# Substitutions in a nanobody modelled against aspartate racemase

The starting design is a 117-residue nanobody (VHH) that lies across several helices and loops of aspartate racemase. All structures here are computer models, and every effect on binding is predicted from them rather than measured. Residues are numbered sequentially along each chain, not by an antibody scheme.

Target sequence: MSTTPHGKVLGVLGGMGPAATLDFLAKLQAATPVKREQDHLRVLADINPKVPDRNVSTSDPGPVLAAMAVGLRDAGAQVLAIACNTAHAYARAVEASGLPLVDMLETAGLAAQARGARVVGVLGTSLALALYRDRFSHMGLEVVMLDDHEQVEFMALLYRIKQGDLGAASRETMAALAHRLVGKGAQSVVAGCTEVPLVLSAADLSVPFLDATEELAKRCVAVCLETPAEV

Starting design: QLQLVESGGGLVQAGGSLRLSCTASGSVGEMGWFRQGPGKEREFVASINGDGTSTYYVDSVKGRFTISRDNAKNTLYLQMNSLKSEDTAVYYCAAIQQGWFEETFHWGKGTRVTVSS

Predicted complex (target, then binder):
Amino acid sequence: MSTTPHGKVLGVLGGMGPAATLDFLAKLQAATPVKREQDHLRVLADINPKVPDRNVSTSDPGPVLAAMAVGLRDAGAQVLAIACNTAHAYARAVEASGLPLVDMLETAGLAAQARGARVVGVLGTSLALALYRDRFSHMGLEVVMLDDHEQVEFMALLYRIKQGDLGAASRETMAALAHRLVGKGAQSVVAGCTEVPLVLSAADLSVPFLDATEELAKRCVAVCLETPAEV
Amino acid sequence: QLQLVESGGGLVQAGGSLRLSCTASGSVGEMGWFRQGPGKEREFVASINGDGTSTYYVDSVKGRFTISRDNAKNTLYLQMNSLKSEDTAVYYCAAIQQGWFEETFHWGKGTRVTVSS
């Protein structure tokens, strides 16, 4: 039986990693306009940290993600989201379920366009950057990136943040890297991984700062409630 | 998991040379050297891209240090010439390893270089 007459059930592919999934769910809840508890979206989440990754397994994660999407569909999900930037490399496997996918990368591009940007700086891993470049090229957006050595420094910084180093040195380093993107012409900066917003905020920049996870949450609310997303 | 094993550190007089090596237990992309001097934060020294065609050095080591790699041996090198006392540090090998949808950053255990006057 439907729990809301016109609301859609959101299915979330998560576990890549679990903390990023919880962050997305918290932002989803925060973005939902509610007067009563029943105004919240029904959410089905598959938080699966067993999805193959890295050199620990040579198994292709595509089939696992496809199975997660089918499982969410069969459980009643009507719209899908992936709470992970780089897992969007497998968006086709997820879309094979037949359900619409709210694409995190496209959503970030739309948010940047709404802020008037045509040149977007992205802070993320090389895998994330390749995906953003591809998606943004179809939207008329140019991506600017860190130089190779700056990317090595960024990856070392992500390692420190994952170890819990959120202090002033980490914040100053991330801000300096973001400023280099602005110096290369970025008219907005997108956090292409969940660690970046832990140490970088809009106050650090002269251009808009976009948290891709937060933008995804806002778009999912709008899609599932069939209302325009706030920009 | 990926392991990085450095070797080649030691005690050397100012003006001398050392060659550091770092062997990776598997295939890696970008690699680099960092160092941590007494009482200082770990700092970037040099990097090299996956196929070895592009290198970068911090200004303090340009002209004195040469980074290179041998991908057949999964080994990174740092040739350090004209060593100064300020080069005294623990030197760390670093590498980026690509998974299916995640890149991970890895450190070696470090090798100590002491430059005496």
């Amino acid at each position: 039986m439907s729990t809301t007459p016109h609301g859609k059930v959101l299915g979330v592919l998560g576990g890549m990693g679990p903390a990023a999934t919880l962050d997305f769910l918290a932002k989803l809840q925060a973005a939902t306009p509610v007067k009563r508890e029943q105004d919240h979206l029904r959410v089905l989440a598959d938080i699966n940290p067993k999805v193959p990754d890295r050199n620990v397994s040579t198994s292709d994660p595509g089939p696992v993600l496809a199975a997660m999407a089918v499982g969410l569909r069969d459980a009643g999900a009507q719209v899908l989201a992936i709470a992970c930037n780089t897992a969007h490399a497998y968006a086709r496997a997820v879309e094979a379920s037949g359900l619409p996918l709210v694409d995190m990368l496209e959503t970030a591009g739309l948010a940047a366009q709404a802020r008037g940007a045509r040149v977007v700086g992205v802070l993320g891993t090389s895998l994330a950057l390749a995906l953003y470049r591809d998606r943004f090229s179809h939207m008329g957006l140019e991506v600017v990136m860190l130089d190779d050595h700056e990317q090595v420094e960024f990856m070392a910084l992500l390692y420190r943040i994952k170890q819990g180093d959120l202090g002033a040195a980490s914040r100053e380093t991330m801000a300096a890297l973001a400023h280099r993107l602005v110096g290369k012409g970025a008219q907005s900066v997108v956090a292409g991984c969940t660690e970046v917003p832990l140490v970088l905020s809009a106050a650090d920049l002269s251009v808009p700062f976009l948290d891709a996870t937060e933008e995804l949450a806002k778009r999912c609310v709008a899609v599932c409630l069939e209302t325009p997303a706030e920009v | 998991q990926l392991q990085l094993v450095e070797s080649g550190g030691g005690l050397v007089q100012a003006g001398g040379s050392l060659r550091l090596s770092c062997t990776a237990s598997g295939s890696v992309g970008e690699m680099g050297w960092f160092r941590q001097g007494p009482g200082k934060e770990r700092e970037f020294v040099a990097s090299i891209n996956g196929d070895g065609t592009s290198t970068y050095y911090v200004d303090s080591v340009k002209g004195r240090f040469t980074i290179s790699r041998d991908n057949a041996k999964n080994t990174l090198y740092l040739q350090m010439n004209s060593l100064k006392s300020e080069d005294t540090a623990v030197y760390y090998c670093a590498a980026i390893q690509q998974g299916w949808f995640e890149e991970t950053f890895h450190w070696g255990k470090g090798t100590r270089v002491t430059v005496s006057s």

In the nanobody's third binding loop, W100 rests on target residues T58 to P61, while F101 sits among target M16, V51, D53, P61, T86, A87 and Y90. Binder E103 hydrogen-bonds to the backbone of target S126 and L127. Binder F34, F44, Y56, I96, F105 and W107 cover a target helix from H149 to Y159. The binder's acidic E30 and E102 lie near like charges, target D148 and D53 respectively.

## Step 1: V28T and Q98S

Together, V28T and Q98S are predicted to boost binding, and the variant becomes the working design. Binder position 28 has no stable target contact before or after. Q98 grazes target N55, whereas S98 grazes target R54. These marginal contacts do not explain the gain.

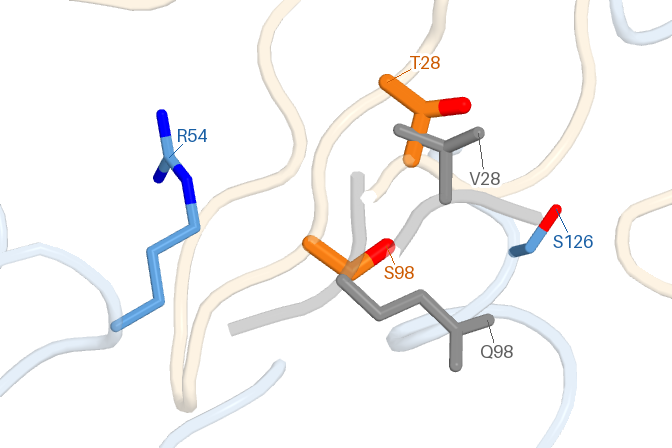
Q98S and V28T with target R54 and S126, showing old side chains in gray, new ones in orange and target residues in blue. Throughout, dashed lines are the polar contacts of just the one model drawn; the discussion ignores those that don't recur across predictions.

## Step 2: S98W

S98W is strongly disfavored by the calculation, so serine stays. S98 only brushes target R54, yet the tryptophan variant cannot be placed reliably on the target. There may be too little room for a bulky ring.

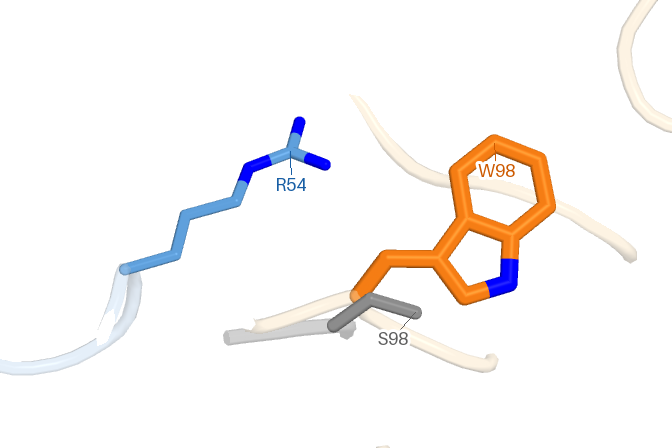
S98W with target R54.

## Step 3: W100Y

With W100Y, predicted affinity rises, and tyrosine enters the working design. Both residues lie against target D53 and P61 and form a backbone hydrogen bond to D53, so the contacts leave the preference unexplained.

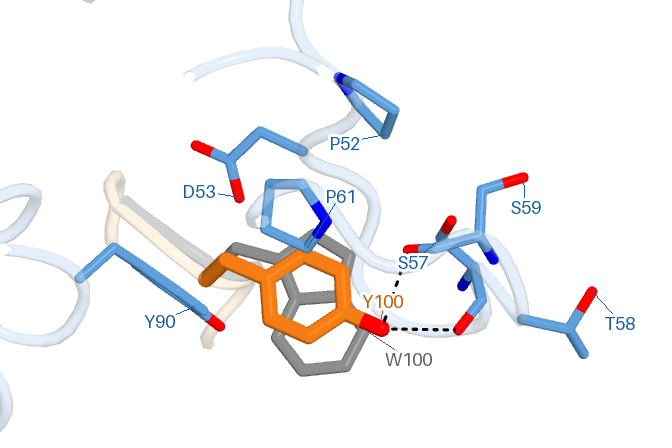
W100Y with target residues including D53, S59, P61 and Y90.

## Step 4: I96G

I96G comes out far behind in the prediction and is dropped. Isoleucine rests on target V152 and M155, while the glycine variant has no dependable binding pose. Removing the side chain probably sacrifices hydrophobic packing and may loosen the base of the loop.

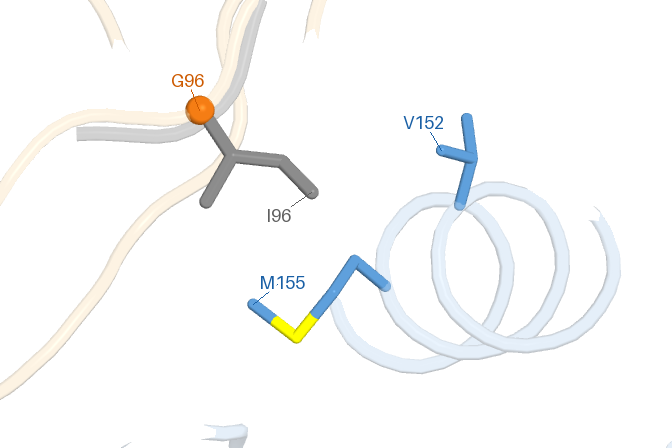
I96G laid onto the earlier pose, with target V152 and M155.

## Step 5: S47Y, S98Y, E103Q and F105L

Predicted affinity falls sharply with S47Y, S98Y, E103Q and F105L, and none is kept. In the working design, S47 skims target H149 and V152, and S98 now meets target L127, so tyrosines could crowd either spot. E103Q removes the charge facing the target backbone, and F105L removes the ring lying on target M155, A156 and Y159. The variant's placement is uncertain, and the effects cannot be separated.

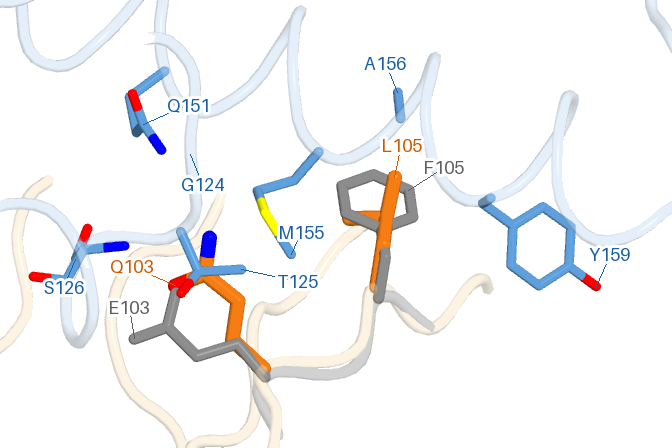
E103Q and F105L laid onto the earlier pose, with target T125, S126, M155 and Y159.

## Step 6: Q97Y, G99R, Y100W and E103Q

The combination of Q97Y, G99R, Y100W and E103Q is predicted to diminish binding greatly and is set aside. Beforehand, binder Q97 and G99 lightly touch the target loop around N55; afterward, no convincing pose emerges. Larger side chains there could distort the binding loop, although the lost charge at 103 and the return to W100 may also contribute.

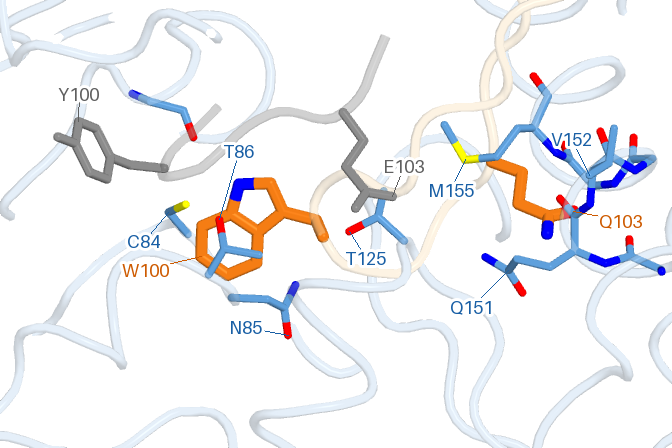
Y100W and E103Q laid onto the earlier pose, with target M16, T86, T125 and M155.

## Step 7: Y56L and F105D

Predicted affinity is much lower with Y56L and F105D, leaving the working design unchanged. The pair removes aromatic rings from beside target H149 and from the target patch of M155, A156 and Y159. Aspartate is plausibly a poor match for that nonpolar patch, but there is no reliable model of the new contacts.

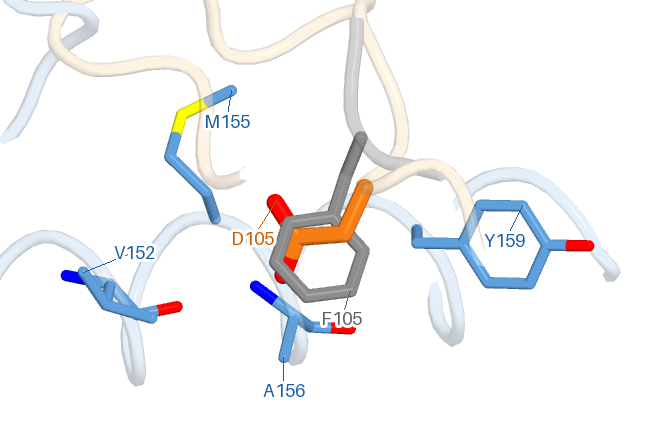
F105D laid onto the earlier pose, with target V152, M155, A156 and Y159.

## Step 8: E103F

E103F alone is heavily disfavored by the calculation, so glutamate remains. E103 fits against target T125, S126 and L127, hydrogen-bonding to backbone at the start of a helix, where a negative charge is often welcome. Phenylalanine is bulkier and its side chain cannot make those bonds, which may explain why the variant finds no clear pose.

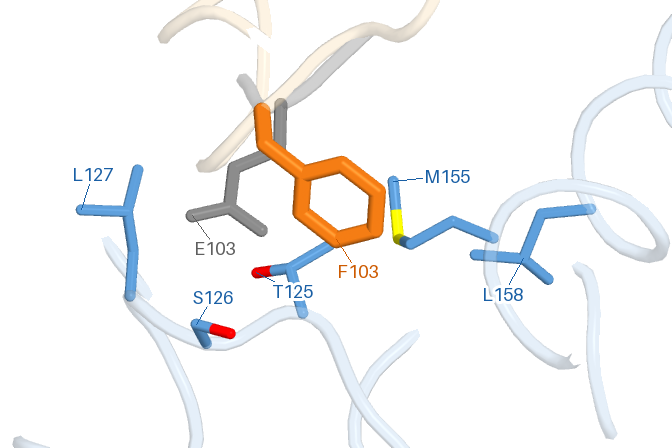
E103F laid onto the earlier pose, with target T125, S126 and L127.

## Step 9: E30D, S54D, Y100E and F105L

The variant carrying E30D, S54D, Y100E and F105L trails far behind in the prediction and is discarded. Its position on the target is unresolved. Binder positions 30 and 54 previously lie near target D148, and position 100 against target D53, so the added acids may increase repulsion. The rings at 100 and 105 are also lost.

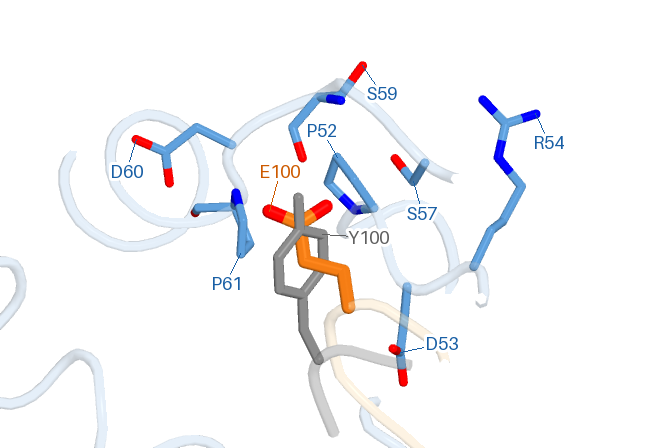
Y100E laid onto the earlier pose, with target D53, R54, D60 and P61.

## Step 10: E30N and E103L

Pairing E30N with E103L lowers predicted affinity steeply, and neither is retained. Asparagine removes a like charge near target D148, but leucine cannot reproduce glutamate's hydrogen bonds to target S126 and L127. No trustworthy pose results. By analogy with E103F, position 103 is the likelier cause.

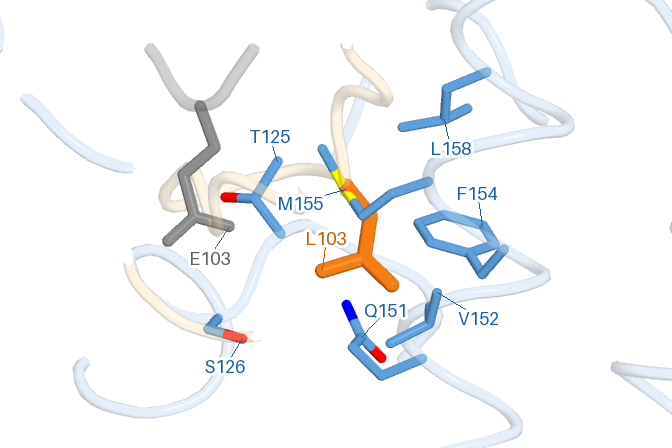
E103L laid onto the earlier pose, with target T125, S126 and M155.

## Step 11: Y100K, F101P, E103L and F105I

The calculation strongly disfavors Y100K, F101P, E103L and F105I as a set, so the working design stands. All replace residues that lie against the target, and the variant has no well-defined placement. Proline lacks an amide hydrogen and constrains the chain, which could disrupt the backbone hydrogen bonds from binder position 101 to target D53 and T86.

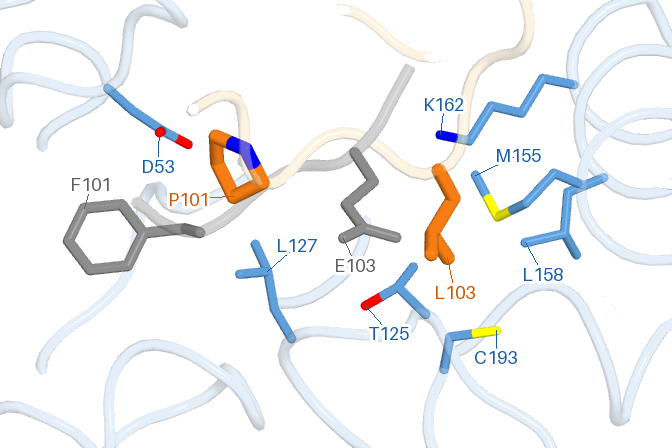
F101P and E103L laid onto the earlier pose, with target D53, T125 and L127.

## Step 12: I96K and Y100D

I96K with Y100D is predicted to diminish binding severely and is not carried forward. The new contacts are uncertain. In the earlier arrangement, lysine would bring a charge against nonpolar target V152 and M155, while aspartate would replace a ring beside acidic target D53. Either could be costly.

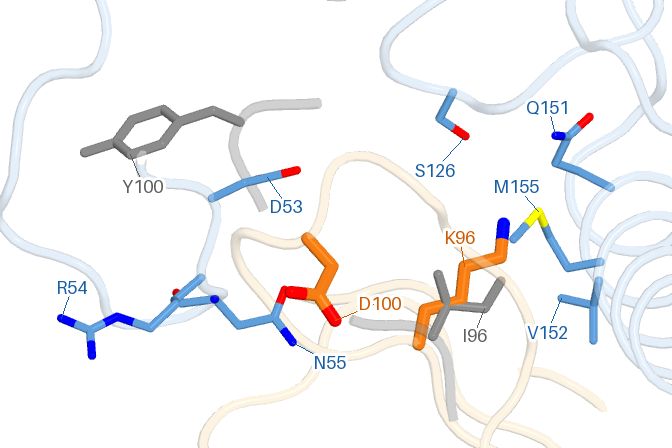
Y100D and I96K laid onto the earlier pose, with target D53, V152 and M155.

## Step 13: S54G and F105Y

With S54G and F105Y, predicted affinity is far lower, and both are left out. Binder S54 only grazes target D148, whereas F105 lies on target M155, A156 and Y159. An added hydroxyl may suit that patch poorly, or glycine may unsettle its own loop. Without a credible pose, the cause stays open.

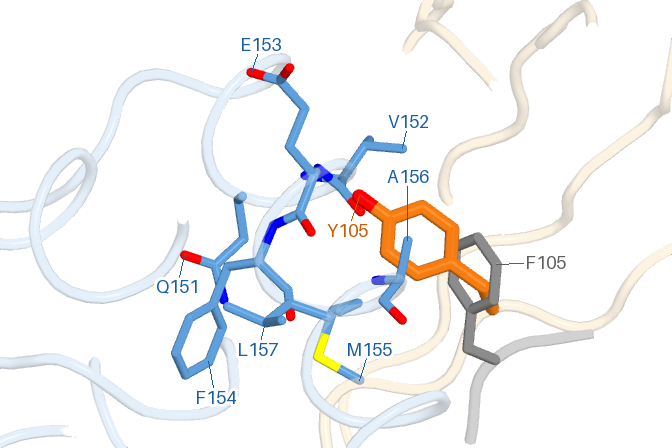
F105Y laid onto the earlier pose, with target V152, M155 and A156.

## Step 14: E30K, Y56F, Y100W and F101L

The variant with E30K, Y56F, Y100W and F101L comes out far ahead in the prediction and becomes the working design. K30 keeps the contact with target V152 and replaces a like-charge pairing with a salt bridge to target D148. F56 still rests on target H149. W100 retains the contacts of Y100, adds target R54 and D60, and hydrogen-bonds to the backbone of target S59.

The smaller L101 gives up packing with target V51, D53 and L65 but stays against M16, P61, A87 and Y90, with its backbone hydrogen bonds intact. The charge reversal is a plausible source of the gain, though no variant isolates it. Tryptophan ranks below tyrosine in step 3, so any benefit here may depend on the accompanying substitutions.

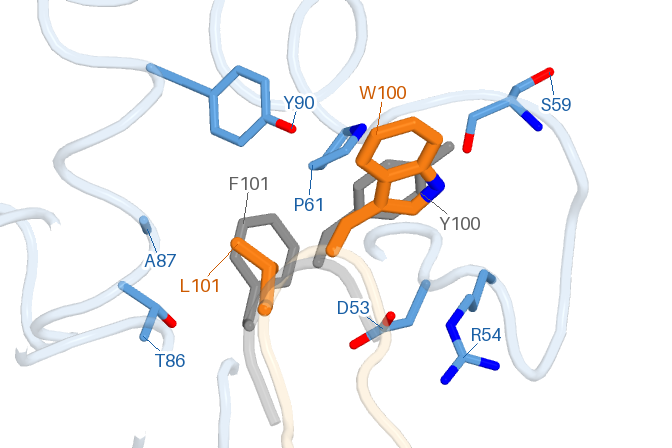
F101L and Y100W with target D53, R54, S59, P61, T86, A87 and Y90.

## The final design: V28T, E30K, Y56F, Q98S and F101L

The step 14 variant is the best overall, with a confidently modelled interface and much higher predicted affinity than the start. Position 100 ends as its original tryptophan.

Final design: QLQLVESGGGLVQAGGSLRLSCTASGSTGKMGWFRQGPGKEREFVASINGDGTSTFYVDSVKGRFTISRDNAKNTLYLQMNSLKSEDTAVYYCAAIQSGWLEETFHWGKGTRVTVSS

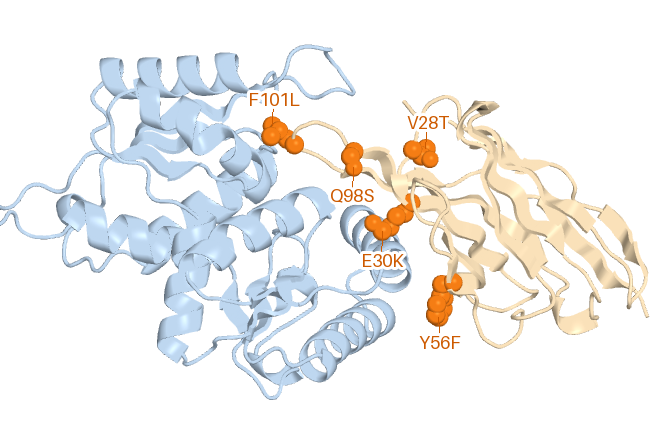
The whole final complex, with the target in pale blue, the binder in pale orange and side chains that differ from the start as orange spheres.

## What the target wants from a binder

The predictions favor glutamate at binder position 103, bonded to the backbone of target S126 and L127, and a hydrophobic side chain such as isoleucine at 96, against target V152 and M155. Single substitutions support both. They also favor an aromatic residue at 100, followed by leucine or phenylalanine at 101, preserving backbone hydrogen bonds to target D53 and T86. Along the target helix, the preferred design presents aromatic rings at 34, 44, 56, 105 and 107, and lysine at 30 opposite target D148.

The calculation disfavors glycine at 96, tryptophan at 98 and phenylalanine at 103. On the less specific evidence of combined substitutions, it also argues against charges at 96 or 100, added acids near target D148, proline at 101 and replacing binder F105.